# Redesigning a minibinder against a bacterial macro domain

The target was a bacterial macro domain-containing protein, possibly just one domain of it, and the binder was a helical miniprotein of 71 residues.

Target: MDRVINKTKLSLLQGDITRQSTDAIVNAANSSLMGGGGVDGTIHRAGGPAILEECKQIVSRQGRLPTGEAVITTGGNLKARHVIHTVGPVWHGGQSGEPELLASAYRQSLRVTVANDLKSVSFPSLSTGAYGYPVGLAAAVALETVIDFLHQQESLEEVVFVLFDDATYQKYTQALEALLPETG

Starting binder: MMNILDFFKEEASPEAQAYMKRLYNSDGGDYDEVIELFKDDEEAQRMMILDLIEEEPELFKEVYERYLAEQ

Structure prediction before any mutation:
Amino acid sequence: MDRVINKTKLSLLQGDITRQSTDAIVNAANSSLMGGGGVDGTIHRAGGPAILEECKQIVSRQGRLPTGEAVITTGGNLKARHVIHTVGPVWHGGQSGEPELLASAYRQSLRVTVANDLKSVSFPSLSTGAYGYPVGLAAAVALETVIDFLHQQESLEEVVFVLFDDATYQKYTQALEALLPETG
Amino acid sequence: MMNILDFFKEEASPEAQAYMKRLYNSDGGDYDEVIELFKDDEEAQRMMILDLIEEEPELFKEVYERYLAEQ
């Protein structure tokens, strides 16, 4: 499923983000940047040790990555040239600023993409795995944030959401149809 | 002696074990592959545990203290 916003193609697909050939892929990282399970583990495994080495340098220089912030590393052995690491919120019911932090993670990842002259980026579904963010709510925040950004930026050619399973894909499809109904 | 990831896998409370299974098995992940991937990187292992403690201190602080006491 896709839509065009301004000059950018926004696509939803079900698949493995480590196989994407966009200029960057976004990692659902922990604040330590050391790696973990889920998307984070698969990115480190597929990309090899250069990614972790750069993560360690970043943490040595600036400390842990705050929730809602983003940093960039090499893509190592990935087809994508870079990984953008961002930390989404842990869901604790929605009254601890989680929507704003999730939006910040998407926005800061897009800012880092543009700042590094990259033209395409692939996102996972941030915070909807073990962090527990309800998928329908997260999809709405993610898509609204990306659409708003794309209306105000012309350099990006493609943004892809790569969604691991069918249930998540269907929630993102429903949210995108609600936000940008097909014309007619 | 087990590394800290194996210690947590075996000795954490049932609720903490469920959190770790959810974390490391999500999105096509495999908990045993995560342990294997980082088995020789003690710095990464330690930082991953500190992430768990920051995320859910009530689940992980006691087992971490127990790990330290057994070293």

The site centered on the target's glycine-rich loop from N30 to G38. Beside it lay helical residues including V39, H44, R45, L52 and K56, and loops carrying R64, V90, A130, Y131 and F164.

All structures and outcomes here were computed, and none was checked by experiment. Each trial mutated the baseline, the best design up to that point, and was compared with it.

## Trial 1

D27E lengthened a binder loop residue that lay against target V39 and F164, while L37M replaced a helix 3 leucine that grazed target G41, H44 and R45. The result was a far better predicted binder and became the baseline. E27 packed against target G38 and F164, M37 made no steady contact, and binder E54 and E56 gained hydrogen bonds to target S31 and H92. Glutamate's extra reach may have helped, although neither mutation was tested alone.

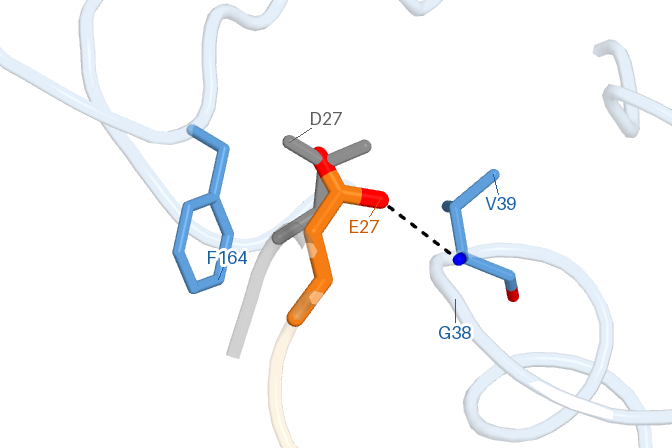
D27E with target G38, V39 and F164, showing the old side chain in gray, the new one in orange and target residues in blue. Here and below, any dashes link polar atoms that lie close in one sampled model; a bond that most other predictions lack is treated as absent in the text.

## Trial 2

R22F and Y24F put phenylalanines on helix 2, where R22 had rested on target A130 and Y24 on target G36. This made a far poorer predicted binder, with no reliable placement on the target. Losing the arginine's charge or the tyrosine's hydroxyl may have mattered, but the packing contacts did not explain it.

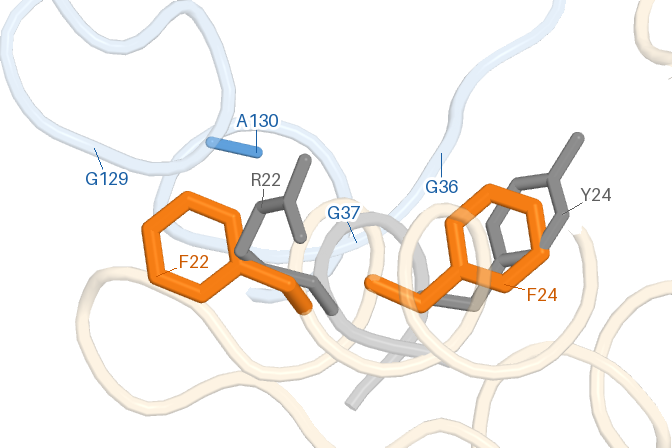
Y24F and R22F with target G36, G37, G129 and A130.

## Trial 3

On helix 4, A44K replaced an alanine touching target M34, and L50H a leucine that only brushed target R64. The variant was a far poorer predicted binder and could not be positioned confidently. A long, charged lysine plausibly fitted badly against the methionine, with target K56 nearby, though the histidine could share the blame.

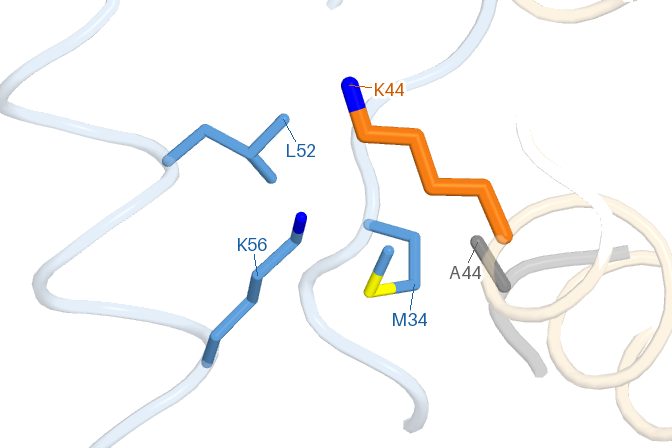
A44K with target M34, L52 and K56.

## Trial 4

L23A shortened the helix 2 leucine on target A130. D51N neutralized a helix 4 aspartate that packed against target N30 and S32, hydrogen-bonded to the backbone and side chain of S32, and formed a salt bridge with R64. A far poorer predicted binder emerged, its pose uncertain. Asparagine cannot form that salt bridge, which was a likely cost, but the trimmed leucine may also have hurt.

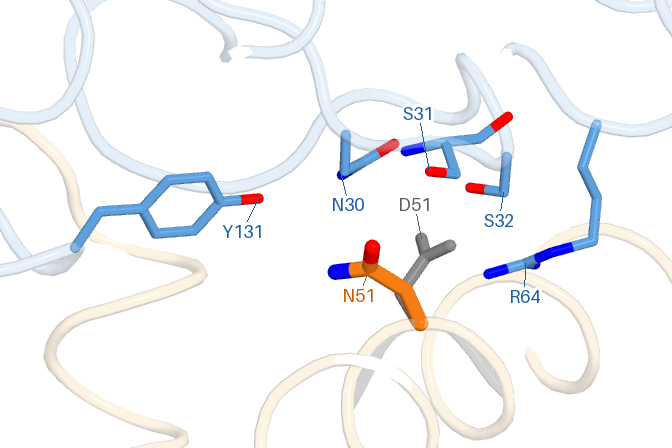
D51N superposed on the baseline pose, with target N30, S31, S32, R64 and Y131.

## Trial 5

E33A removed a helix 3 glutamate that by now scarcely touched target R45, and L50E put an acid in place of the leucine brushing target R64. Together they gave a better predicted binder, and both were carried forward. E50 formed a salt bridge with R64, while A33 stayed in marginal contact with R45. Binder E27 and M47 also picked up target V39 and V59, respectively. The added charge pair seemed the simplest explanation, though it was not isolated.

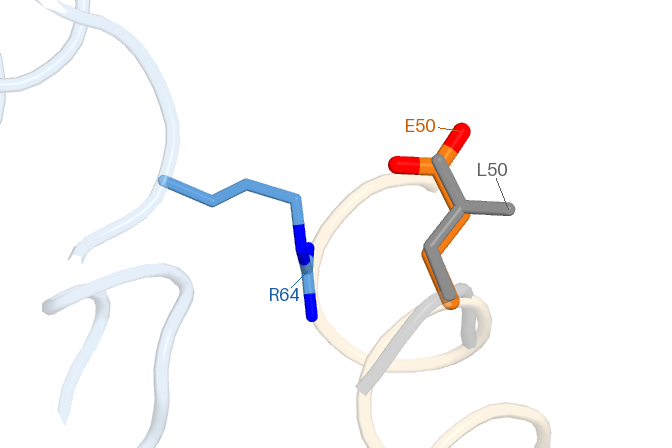
L50E with target R64.

## Trial 6

Y24K replaced the tyrosine lying on target G36 and G37. E54Y replaced a helix 4 glutamate that hydrogen-bonded to target S31 and paired with R64. With no dependable pose, this was a far poorer predicted binder. Either loss could have been responsible: a flat ring suits exposed glycine backbone, and tyrosine cannot supply glutamate's charge.

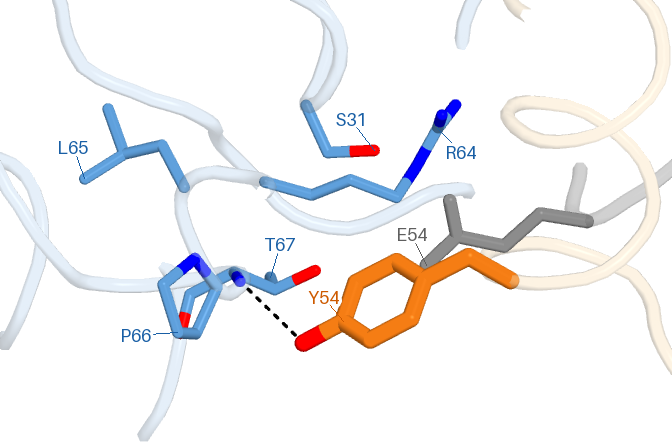
E54Y with target S31, R64, L65, P66 and T67.

## Trial 7

E27R reversed the charge next to target V39 and F164, and M47K introduced a charge where helix 4 met target S32, M34 and V59. The pair produced a far poorer predicted binder whose placement was unresolved. Lysine probably suited methionine's largely nonpolar surroundings badly, and added positive charge may have been unwelcome at a site bearing several basic residues.

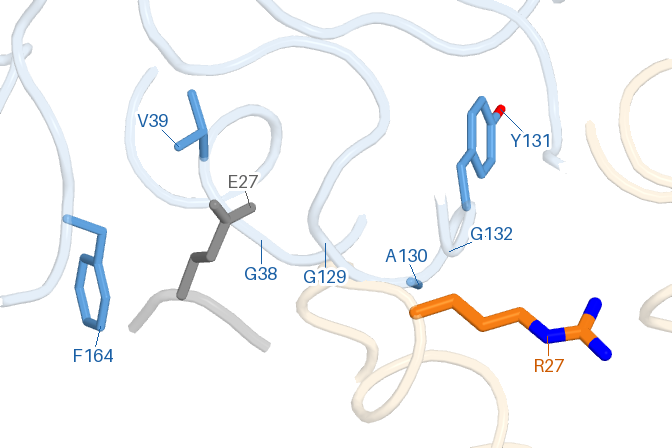
E27R superposed on the baseline pose, with target G38, V39, G129, A130, Y131, G132 and F164.

## Trial 8

L23V and E27D each shortened a side chain, the first in contact with target A130 and the second with target V39 and F164. The design came out a poorer predicted binder. V23 only skimmed target G37 and A130, and D27 held no steady contact. Binder Y24, V34 and M47 lost some packing too, although binder E55 gained a backbone hydrogen bond with target H92. The shorter side chains apparently could not span the gap.

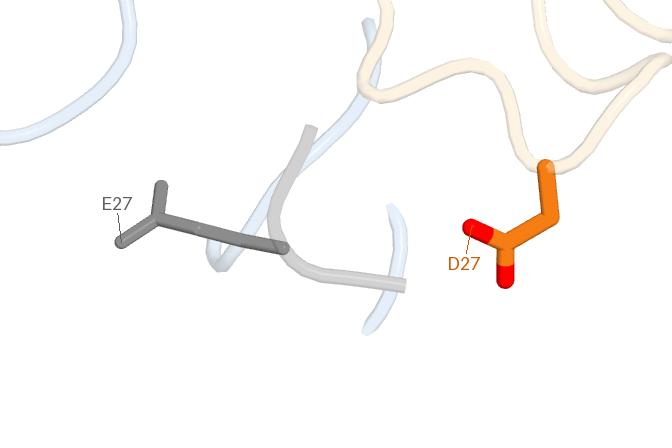
E27D, with the old binder superposed on the new pose and no target residue close enough to draw.

## Trial 9

L23H placed a polar ring at the leucine touching target A130, and E27L made the glutamate beside target V39 and F164 hydrophobic. This was a far poorer predicted binder, lacking a trustworthy pose. Leucine might seem a natural partner for those two nonpolar residues, but position 27 may have needed its acid, or histidine may have fitted badly.

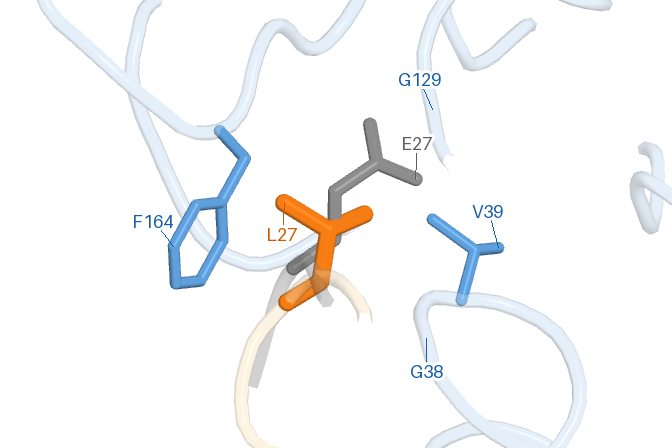
E27L with target G38, V39, G129 and F164.

## Trial 10

G29M added a side chain to a loop glycine that grazed target G38 and R45. F38I removed a helix 3 ring packed against target M34 and L52. The outcome was a far poorer predicted binder that found no convincing position. Methionine may have crowded the loop, and the branched isoleucine may have covered the nonpolar patch less well.

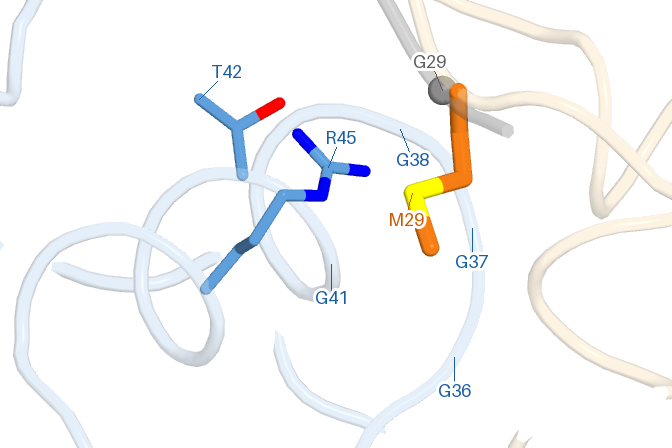
G29M with target G36, G37, G38, G41, T42 and R45.

## Trial 11

L23Y enlarged the leucine on target A130, while E27D again shortened the glutamate against target V39 and F164. The combination was a poorer predicted binder. Yet Y23 hydrogen-bonded to target N30 and packed against G36, G37, A130 and Y131. D27 kept only F164, binder S26 lost its backbone hydrogen bond to target G38, and binder V34 and M47 lost packing. Since E27D also featured in trial 8, it may have masked a useful tyrosine.

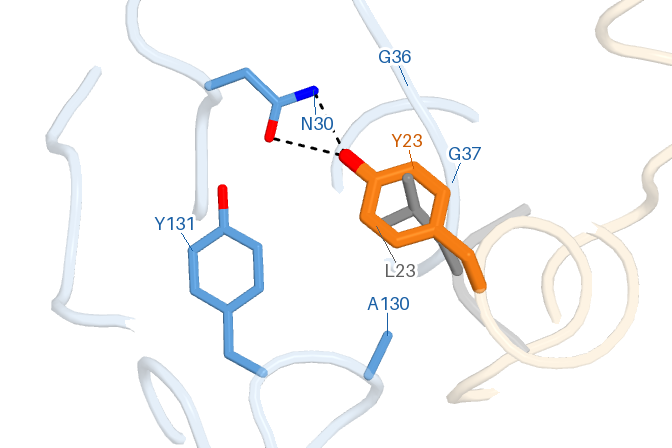
L23Y with target N30, G36, G37, A130 and Y131.

## Trial 12

Y24F removed the hydroxyl from the ring on target G36 and G37, and S26W enlarged a loop serine whose backbone hydrogen-bonded to that of target G38. The prediction was of a far poorer binder, without a credible pose. Tryptophan may have been too bulky there. However, Y24F had also appeared in trial 2, so the hydroxyl might have mattered in a way the contacts did not reveal.

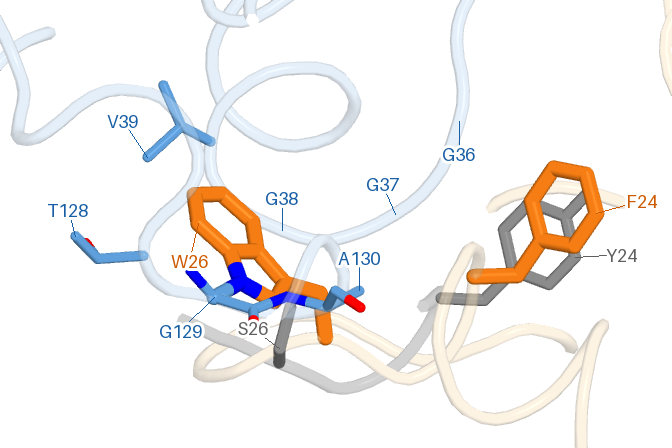
S26W and Y24F with target G36, G37, G38, V39, T128, G129 and A130.

## Trial 13

L23Y again replaced the leucine on target A130, this time alongside F38Y, which added a hydroxyl to the ring against target M34 and L52. The variant was a better predicted binder and took over as baseline.

Y23 packed against target G36, G37 and A130, hydrogen-bonded to N30 and the G37 backbone, and made a backbone-to-backbone bond with G38, which binder S26 no longer did. Y38 left target L52 but stayed on M34 and hydrogen-bonded to its backbone, while binder M37 gained target H44. Tyrosine probably suited this loop because glycines leave the main chain open to both rings and hydroxyls. The difference from trial 11 could reflect keeping E27, adding Y38, or both.

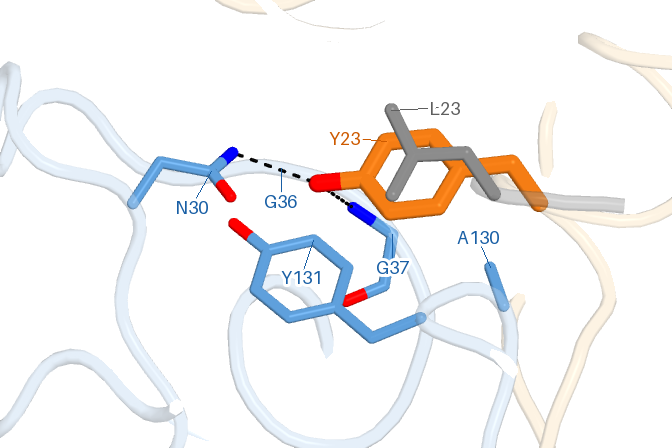
L23Y with target N30, G36, G37, A130 and Y131.

## Trial 14

M48Q changed a helix 4 methionine in faint contact with target M34, G35 and G36, and E62D shortened a helix 5 glutamate with no steady target contact. The design was a comparable predicted binder, so the baseline stayed. Q48 packed against target M34 and G35 and hydrogen-bonded to the M34 backbone, while D62 made no lasting contact. Binder E43 gained a salt bridge with target K56, but binder Y38 lost its packing on M34, so gains and losses may have cancelled.

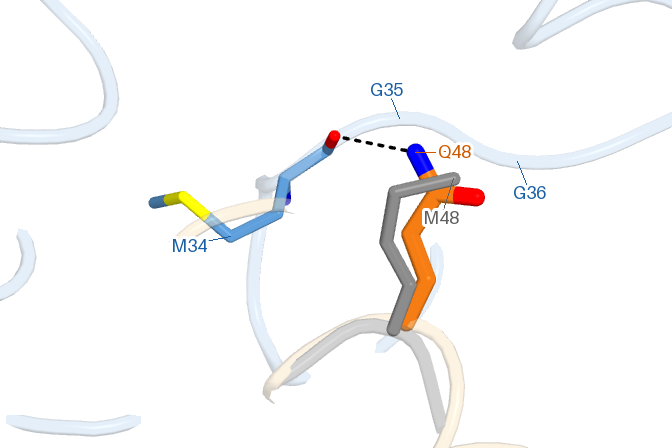
M48Q with target M34, G35 and G36.

## Trial 15

E27L replaced the glutamate on target F164, and G28T gave a side chain to a loop glycine that brushed target T42, R45 and F164. They yielded a far poorer predicted binder. L27 still met F164, and T28 made no steady contact. Binder Y23 and Y24 both lost target G37, suggesting that the altered binder loop had shifted the neighboring helix.

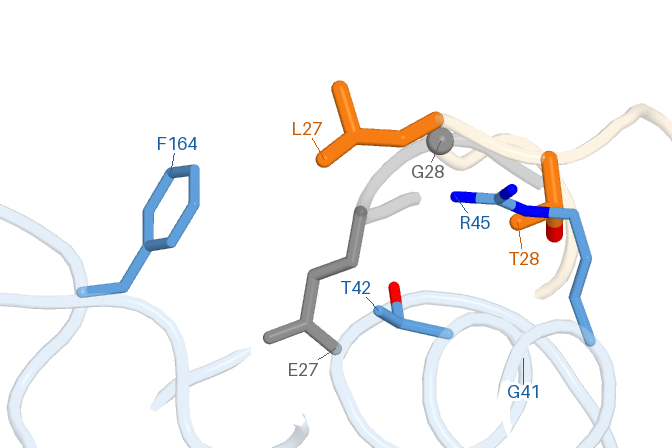
E27L and G28T, with the old binder superposed on the new pose, beside target G41, T42, R45 and F164.

## The final design

The best design came from trial 13 and carried L23Y, D27E, E33A, L37M, F38Y and L50E. It was a far better predicted binder than the start, with a confidently modelled interface.

Final binder: MMNILDFFKEEASPEAQAYMKRYYNSEGGDYDAVIEMYKDDEEAQRMMIEDLIEEEPELFKEVYERYLAEQ

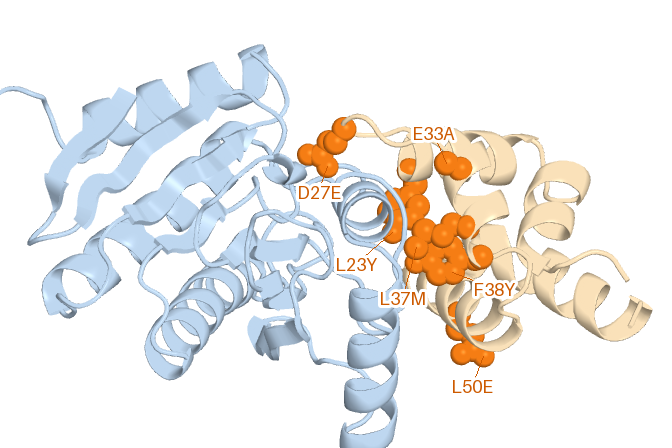
The final complex, with the target in pale blue, the binder in pale orange and side chains that differ from the start as orange spheres.

## What this target wants from a binder

The predictions favored tyrosines along the target's glycine-rich loop: binder Y23 and Y24 over G36 and G37, and Y38 at M34. Binder A44 and M47 added nonpolar packing against M34, and glutamate was the preferred residue tried at binder position 27, beside target F164.

They also favored acids around the site. Binder D51 engaged target S32 and, with E54, paired with R64, while binder D41 paired with target K56 and binder E55 hydrogen-bonded to target Y131. E50 arrived with an improvement, although its salt bridge was not evident in the final model.

The changes to avoid were positive charges at binder positions 24, 27, 44 and 47, loss of the acids at 51 and 54, loss of tyrosine at 24 or the ring at 38, smaller side chains at 23, and added bulk at 26, 28 and 29. Because every trial paired two mutations, each of these preferences remains an inference.